# Mutating a minibinder against a Myroides DUF7832 protein

The target is a DUF7832 domain-containing protein from Myroides.

Target sequence: MSKYDDASWHYGGDYPQGLADECAATHIGMFLKWCIEKKLYSQELFEDSEQEIEELLEGELTGAEFLLEVCDEKFVSYDLNEQGNAFAKAYYDEDTAFTAKYNSYLEDYTSVFNQKAHQANQHFDSIYHVADTQENYLLIKTVIDKRYIEWLAYMSE

Starting binder: MKLDIRKEYEVLDPDGELVTIKFAVARNPASGKYNLLAMIFDSNGDLLDVDIFPVASPNISDEELDRIFEEYLRSQ

A model of the two together, with the target as the first chain:
């Protein structure tokens, strides 16, 4: 079992003073939500959390809320099927051949929300200050969609 | 390097805006099995969404693609 991320690695480390611990889950949860929307979750996760998956897909939960409530703050290989794990290992993890060519998920996340802040004449404080909203999810979803297509093409050579 | 684009469809969304749906076949690098991708583009050519369908074989006839497309539209 691999562990891709853990909210406690963030709020237990170098973390903005006064910011709620739950804000460490936002970037993790958005990636997990994307995986679930694409049916890249494992059979085990589905069997354990079918109702919460439905709530996520209907917009009753955010990806961060799902991570916190269902996944105990941890994003692990147990959560994803074989396809989902292959993508996460290539894109969510750092220092892979794919991320060397394109970017990692965290680099893309940072870039998207830094650009959004700049376009609004606002300071980008940190990835943990990105609001856990559907609007923000749709911005990063568009990037993940594109990277997924690029990854499949990359693996097809 | 490009995906194997098998067929394209143009449809109107509920707001009357043109979208292009491209079906591509890709191999799952982990299992070696095949998926059909539905890639949805707006009129500017910007990617809106991608959906993934498992398929038994990379050899999908145009008739099968049309049937999958009709089912896909009904599910949207």
């Amino acid at each position: 079992m691999s562990k891709y991320d853990d909210a406690s690695w963030h709020y237990g480390g170098d973390y903005p003073q006064g910011l709620a611990d739950e804000c460490a889950a936002t970037h993790i949860g958005m990636f997990l939500k994307w995986c679930i929307e694409k049916k890249l979750y494992s059979q085990e996760l589905f069997e354990d959390s079918e109702q919460e998956i439905e709530e996520l897909l209907e917009g009753e939960l955010t990806g961060a809320e799902f991570l916190l409530e269902v996944c105990d703050e941890k994003f692990v290989s147990y959560d994803l099927n074989e396809q989902g794990n292959a993508f996460a290992k290539a894109y969510y993890d750092e220092d892979t051949a794919f991320t060397a060519k394109y970017n990692s998920y965290l680099e893309d996340y940072t870039s998207v929300f830094n650009q959004k802040a700049h376009q609004a004449n606002q300071h980008f404080d940190s990835i943990y200050h990105v609001a856990d909203t559907q609007e923000n999810y749709l911005l990063i979803k568009t990037v993940i969609d594109k990277r997924y297509i690029e990854w499949l093409a990359y693996m097809s050579e | 390097m490009k995906l194997d684009i098998r067929k394209e469809y143009e449809v109107l969304d509920p707001d009357g805006e043109l979208v292009t749906i491209k079906f591509a076949v890709a191999r799952n690098p982990a299992s070696g099995k095949y998926n059909l991708l539905a890639m949805i583009f707006d009129s500017n050519g910007d990617l809106l969404d991608v959906d993934i369908f498992p398929v038994a074989s990379p050899n999908i006839s145009d008739e099968e693609l049309d049937r999958i497309f009709e089912e896909y539209l009904r599910s949207q």

All structures and binding outcomes here are computed predictions rather than measurements.

## Round 1

The starting binder, as the current lead, receives p.Asn28Ser and p.Ile52Leu. Asn28, on its second strand, hydrogen-bonds to and rests against target Gln83, while Ile52, on its fourth, lies against target Tyr148.

Predicted binding is essentially unchanged, and neither mutation is kept. Ser28 retains the hydrogen bond without the packing, and Leu52 still meets the tyrosine. Both positions seem to tolerate a chemically similar replacement.

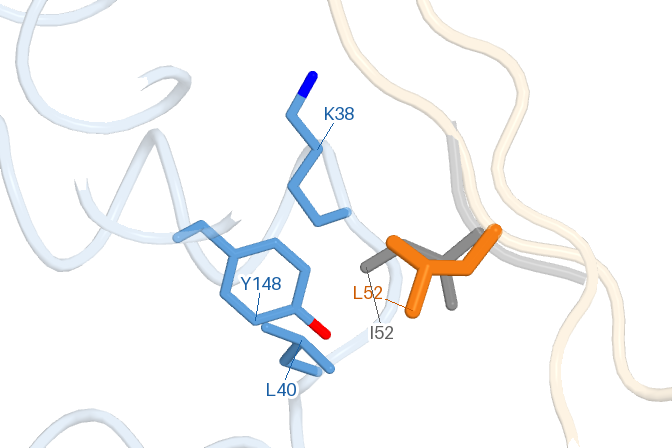
Binder p.Ile52Leu near target Lys38, Leu40 and Tyr148, with the old side chain gray, the new one orange and target residues blue. Each close-up shows one of several predicted models, with close polar atoms joined by dashes; the discussion ignores those that don't recur across predictions.

## Round 2

Next come p.Lys2Met and p.Met39Lys. Lys2, in the binder's N-terminal loop, only grazes target Ala153, and Met39, on the third strand, packs against target Ile149.

The pair is strongly disfavored by the calculation. No reliable bound arrangement emerges, so new contacts cannot be read. Placing a charge against a nonpolar isoleucine is a plausible cause, though the two mutations are not separated.

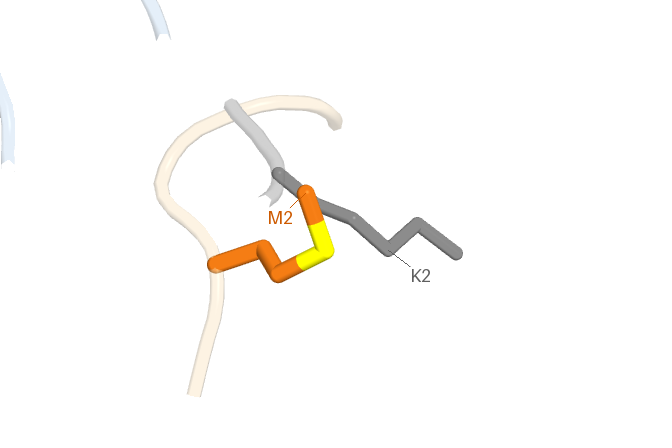
Binder p.Lys2Met, with the variant laid onto the earlier design's pose and no target residue close enough to draw.

## Round 3

The single mutation p.Leu47Lys alters a binder loop residue that leans on target Asp145 and Ile149.

The modelled interaction gets much weaker, and the binder's placement becomes uncertain. Lysine might be expected to pair with the aspartate, but target Lys146 is also close. Repulsion there, or the loss of leucine's nonpolar cover, may outweigh any attraction.

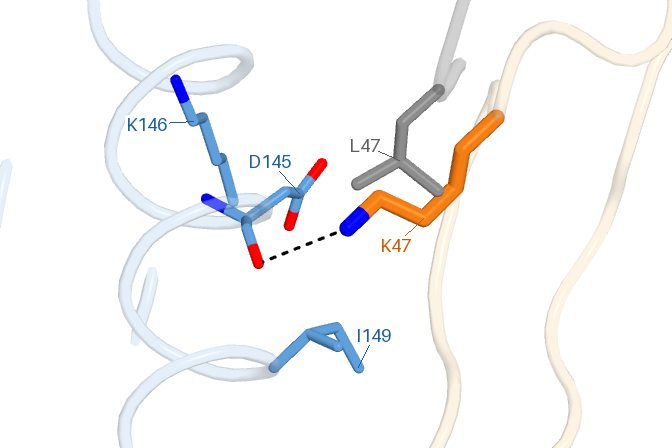
Binder p.Leu47Lys beside target Asp145, Lys146 and Ile149.

## Round 4

On the binder's third strand, p.Leu37Met replaces a side chain that packs against target Leu152.

This mutation is predicted to weaken binding, and it yields no dependable model of the complex. Methionine is also hydrophobic, so shape is the likelier issue: a long, flexible chain may fit less well than a compact, branched one.

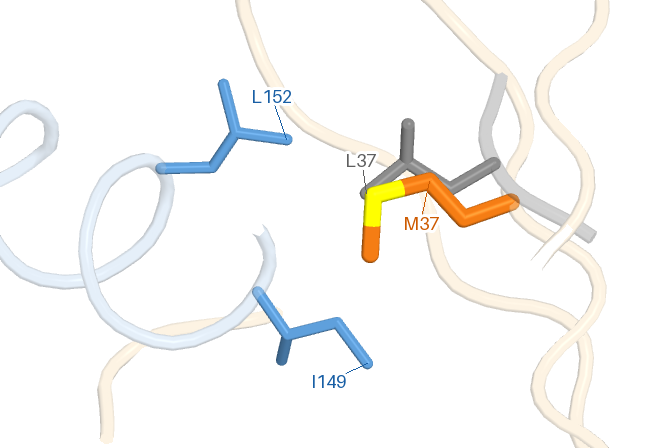
Binder p.Leu37Met near target Ile149 and Leu152.

## Round 5

Two binder methionines change in p.Met1Trp and p.Met39Trp. Met1 touches target Tyr154 and Glu157, and Met39 lies on target Ile149.

Predicted binding is far weaker, with no well-defined docking. Either indole ring could be too bulky. Position 39 is a shared suspect with round 2, but on both occasions it has a companion mutation.

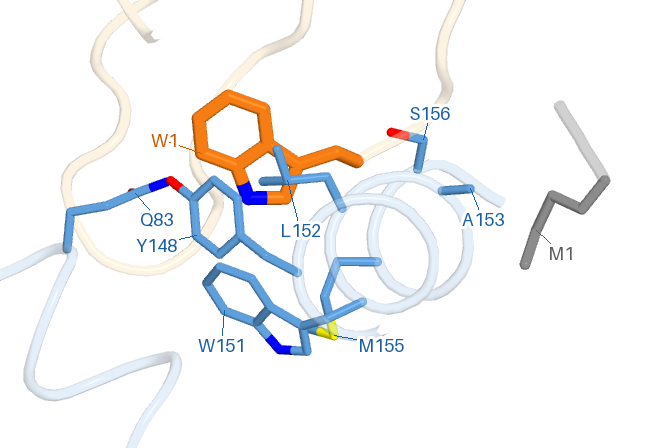
Binder p.Met1Trp, with the variant laid onto the earlier design's pose, near target residues including Trp151, Leu152, Ala153 and Met155.

## Round 6

With p.Leu37Phe, an aromatic ring takes the place of the binder leucine that meets target Leu152.

The calculation disfavors the change and leaves the binding geometry unresolved. Taken with the methionine variant, this suggests that the space suits a short, branched side chain better than a longer or wider one.

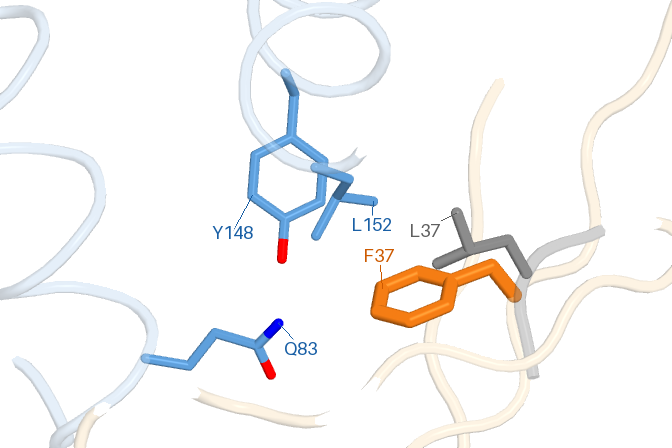
Binder p.Leu37Phe among target Gln83, Tyr148 and Leu152.

## Round 7

This round combines p.Ala26Met and p.Asp49Glu. Ala26, on the binder's second strand, touches target Leu152. Asp49, on the fourth, forms salt bridges with target Lys38 and Lys141, close to the like charge of target Asp145.

The modelled interaction weakens sharply, and no trustworthy pose remains. Methionine may crowd a spot sized for alanine, or glutamate may carry its charge too far for the lysines. The pairing leaves both explanations open.

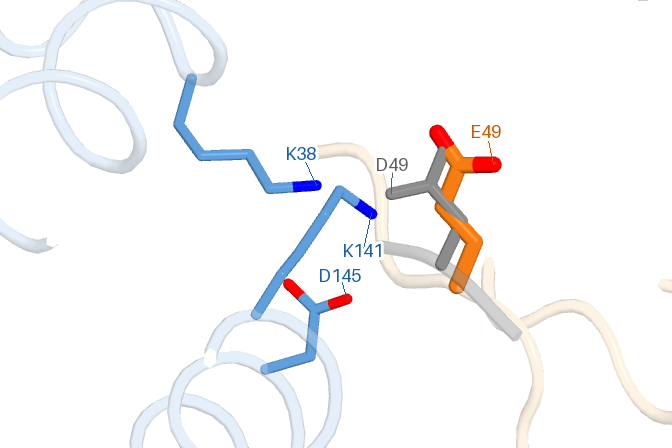
Binder p.Asp49Glu with target Lys38, Lys141 and Asp145.

## Round 8

The mutation p.Val50Tyr falls on the binder's fourth strand. Val50 makes a backbone hydrogen bond to target Lys38 and packs against target Asp145 and Ile149.

Tyrosine is heavily disfavored by the calculation, which cannot place the binder with confidence. The ring is probably too large for this space, and could push the strand away from its hydrogen-bonding partner.

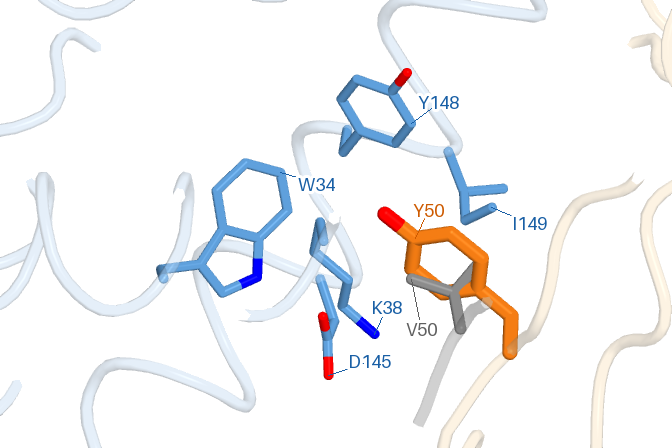
Binder p.Val50Tyr amid target Trp34, Lys38, Asp145, Tyr148 and Ile149.

## Round 9

The mutations p.Asn28Thr and p.Ile52Val revisit the binder residues facing target Gln83 and Tyr148, respectively.

Predicted binding stays about level, and the current lead is retained. Thr28 both hydrogen-bonds to and packs against the glutamine, and Val52 still reaches the tyrosine. Binder Leu3 and Ala26 lose touch with target Leu152, apparently at little net cost. These two positions again look permissive.

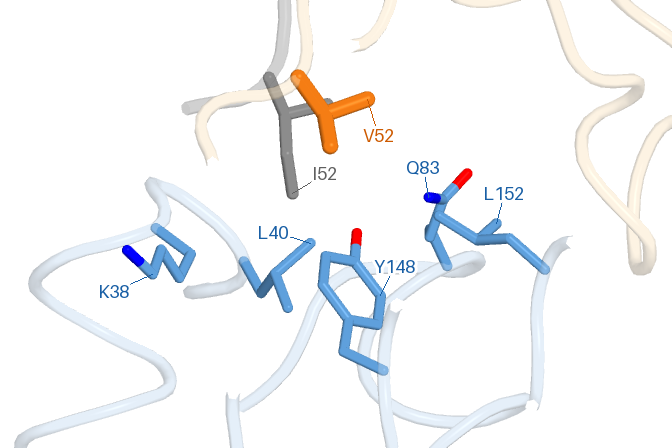
Binder p.Ile52Val near target Lys38, Leu40, Gln83, Tyr148 and Leu152.

## Round 10

The binder's N-terminal loop takes p.Lys2Arg and p.Leu3Tyr. Lys2 makes only glancing contact with target Ala153, whereas Leu3 nestles against target Ile149, Leu152 and Ala153.

Together they are predicted to weaken binding, and the bound arrangement is uncertain. Since arginine preserves the charge at a marginal position, suspicion falls more on tyrosine, which may fit poorly on this aliphatic patch.

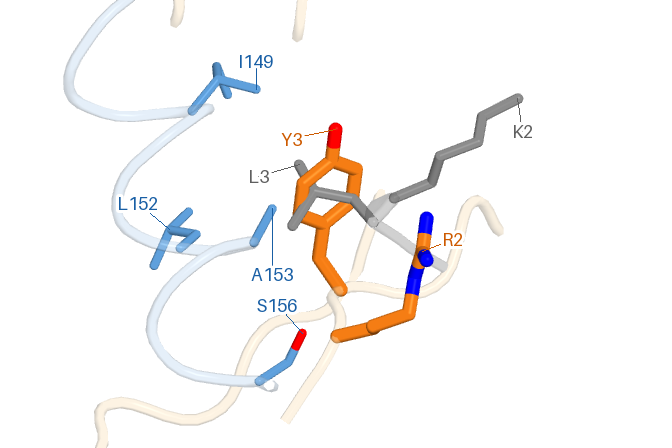
Binder p.Leu3Tyr and p.Lys2Arg near target Ile149, Leu152, Ala153 and Ser156.

## Round 11

Here p.Asn28Gln accompanies p.Leu37Ile. In the current lead, Asn28 hydrogen-bonds to and packs against target Gln83, and Leu37 rests on target Leu152.

The modelled interaction gets stronger, and the double mutant becomes the current lead. Gln28 keeps the packing but loses the hydrogen bond, which therefore seems dispensable. Ile37 still meets the target leucine, and its branched shape may suit a strand. The contacts do not explain the gain or show which mutation supplies it.

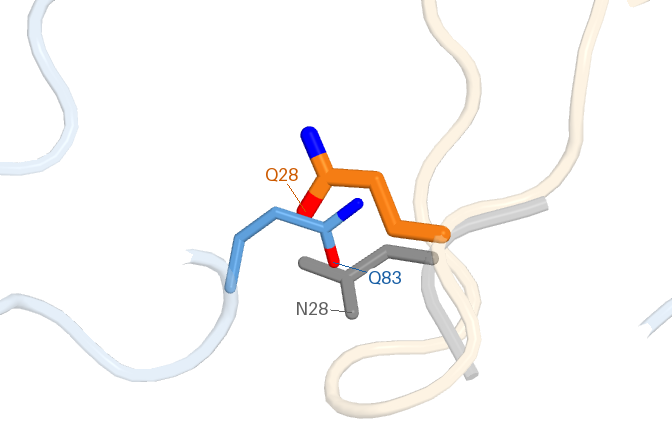
Binder p.Asn28Gln beside target Gln83.

## Round 12

The current lead now receives p.Leu3Ser and p.Ile52Val. Its Leu3 lies on target Ile149 and Leu152, and its Ile52 on target Lys38 and Tyr148.

Predicted binding is much weaker, with no credible pose. Val52 is tolerated in round 9, albeit in a different background, so the likelier cause is small, polar serine leaving the hydrophobic patch uncovered.

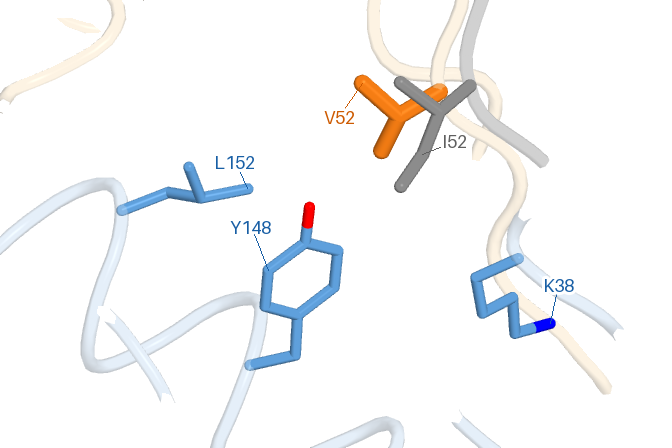
Binder p.Ile52Val near target Lys38, Tyr148 and Leu152.

## Round 13

The next pair is p.Met1Lys and p.Asp49Phe. Binder Met1 now touches target Ser156 and makes a backbone hydrogen bond to target Glu157. Binder Asp49 bridges target Lys38 and Lys141.

This combination is disfavored by the calculation. Lys1 rests against the glutamate without the hydrogen bond, and Phe49 only brushes target Asp145. Losing the salt bridges probably costs more than is gained by removing an acid from beside that aspartate.

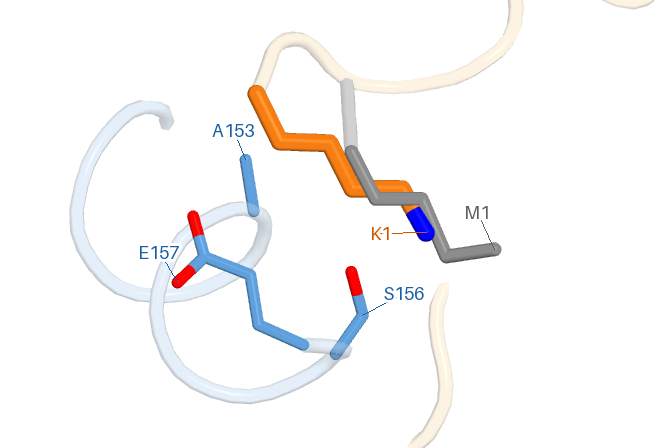
Binder p.Met1Lys near target Ala153, Ser156 and Glu157.

## Round 14

On its own, p.Ala26Arg lengthens the small binder side chain that touches target Leu152.

The modelled interaction gets weaker. Arg26 hydrogen-bonds to the backbone of that leucine and packs against target Ser156, while binder Met1 gains contact with target Ile149. Added contacts need not help: a long, charged side chain may pay more in lost hydration and flexibility than it recovers.

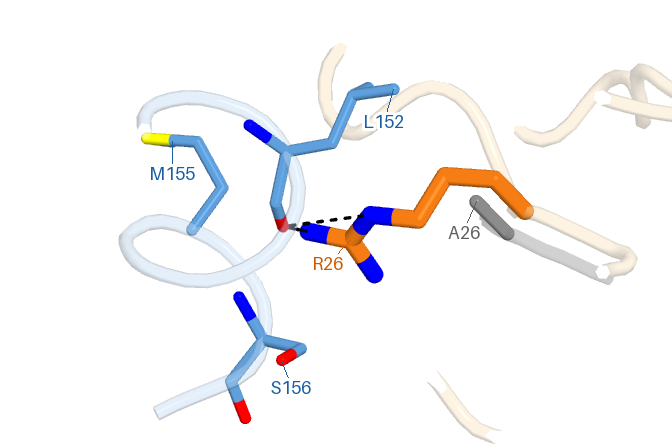
Binder p.Ala26Arg beside target Leu152, Met155 and Ser156.

## Round 15

Two binder loop positions change with p.Leu3Lys and p.Ser31Gly. Leu3 covers target Ile149 and Leu152, and Ser31 scarcely reaches target Glu82.

Predicted binding is weaker. Lys3 finds no lasting partner on the target, while Gly31 is as peripheral as the serine. The lost leucine packing is the probable cause, consistent with the tyrosine and serine variants at position 3.

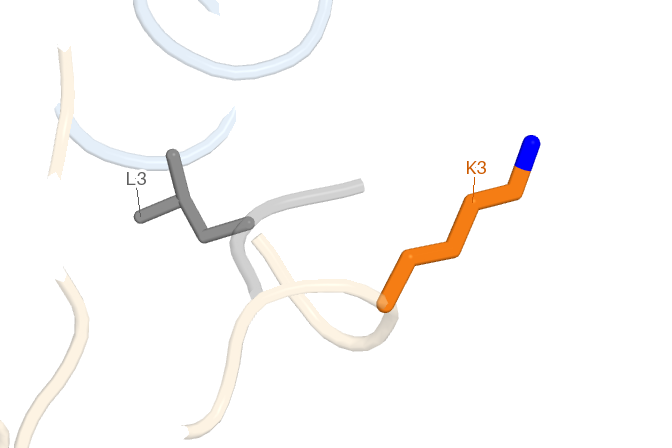
Binder p.Leu3Lys, with the old binder laid onto the new pose and no target residue close enough to draw.

## Round 16

The mutation p.Val50Ile adds one carbon to the binder residue that packs against target Asp145 and Ile149 and hydrogen-bonds through its backbone to target Lys38.

Predicted binding is much stronger, and this variant takes over as the current lead. Ile50 preserves those interactions and also packs against target Lys38 and Tyr148. It appears to fill space that valine leaves empty and tyrosine would overfill, while keeping the β-branching that suits a strand.

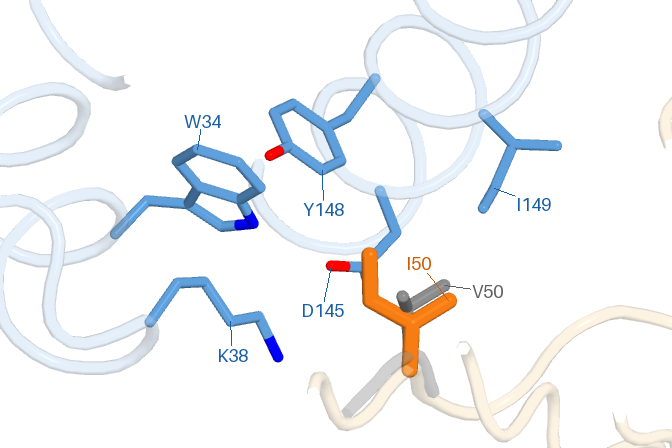
Binder p.Val50Ile amid target Trp34, Lys38, Asp145, Tyr148 and Ile149.

## Round 17

This round pairs p.Leu47His with p.Asp49Trp. Binder Leu47 now lies against target Asp145 and Lys146, and binder Asp49 holds its salt bridges to target Lys38 and Lys141.

The calculation disfavors the pair. His47 keeps the leucine's neighbors, reaches target Thr142 and hydrogen-bonds to target Asp145, which Trp49 merely skims. The salt bridges vanish, binder Ile37 leaves target Leu152, and binder Ile50 leaves target Tyr148. These losses seem to outweigh whatever histidine offers.

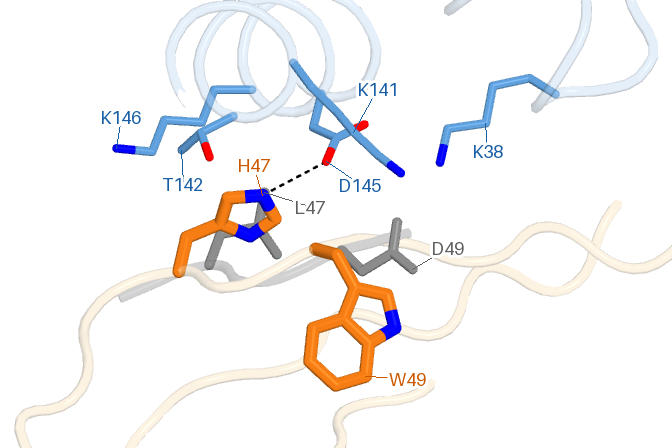
Binder p.Leu47His and p.Asp49Trp with target Lys38, Lys141, Thr142, Asp145 and Lys146.

## Round 18

Now p.Met1Lys is combined with p.Leu73Tyr. Binder Met1 rests on target Glu157, while Leu73, in the binder's helix, makes no persistent contact with the target.

The pair is predicted to strengthen binding, and both mutations enter the current lead. Lys1 packs against target Ala153 and Glu157, and Tyr73 stays off the interface. Lysine may benefit from the nearby acid, though no salt bridge appears, or tyrosine may act through the binder's fold. Neither can be credited alone, but the result supports blaming Phe49 in round 13.

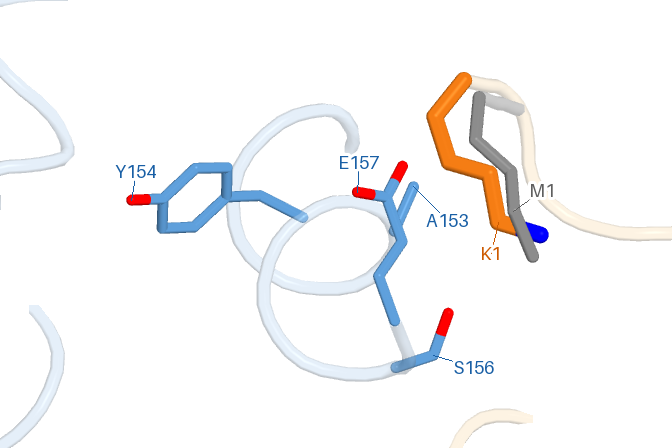
Binder p.Met1Lys near target Ala153, Tyr154, Ser156 and Glu157.

## Round 19

In the binder's helix, p.Glu63Asp shortens an acidic side chain that has no stable contact with the target.

The calculation is about indifferent, and the mutation is not carried forward. Asp63 likewise stays clear of the target, so keeping the same charge here probably leaves the interface undisturbed.

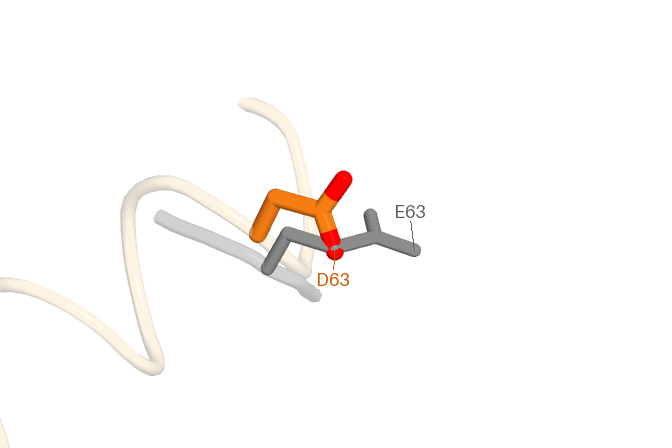
Binder p.Glu63Asp, with no target residue close enough to draw.

## The final design and what the target favors

The best design overall comes from round 18 and carries p.Met1Lys, p.Asn28Gln, p.Leu37Ile, p.Val50Ile and p.Leu73Tyr. Its predicted binding is far stronger than that of the starting binder, and its interface is modelled with confidence.

Final binder: KKLDIRKEYEVLDPDGELVTIKFAVARQPASGKYNLIAMIFDSNGDLLDIDIFPVASPNISDEELDRIFEEYYRSQ

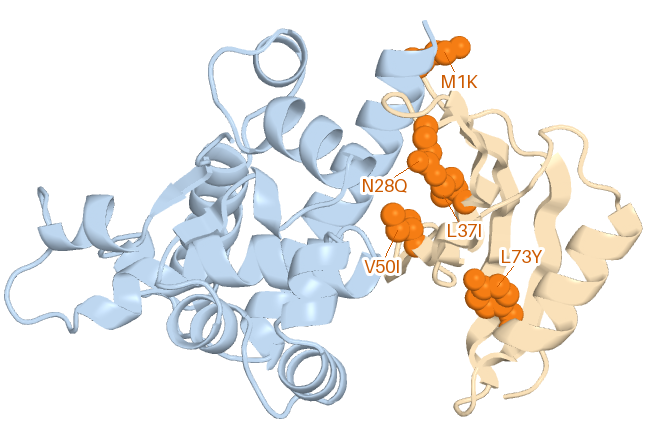
The whole final complex, with the target pale blue, the binder pale orange and side chains that differ from the start as orange spheres.

The predictions favor closely fitted aliphatic side chains over the target's helical surface at Tyr148, Ile149 and Leu152. The clearest preference is for isoleucine at binder position 50, with its backbone hydrogen bond to target Lys38. Binder Leu3, Met39 and Leu47, a small Ala26, and isoleucine or leucine at 37 complete this core, though the evidence for positions 3 and 39 comes only from paired mutations.

Beside the core, the predictions favor binder Asp49 between target Lys38 and Lys141, again judging from paired mutations. Binder position 28 accepts several neutral polar residues against target Gln83, position 52 accepts branched aliphatic ones against target Tyr148, and Lys1 is compatible with target Glu157. Binder Pro29, on target Trp151, Leu152 and Met155, and Ala30, on target Glu82, remain untested.

The changes to avoid, on these predictions, are positive charges at binder positions 3, 26, 39 and 47, aromatic rings at 3, 37, 39, 49 and 50, methionine at 37, and serine at 3. A new hydrogen bond appears to be poor compensation for disturbed hydrophobic packing or lost salt bridges.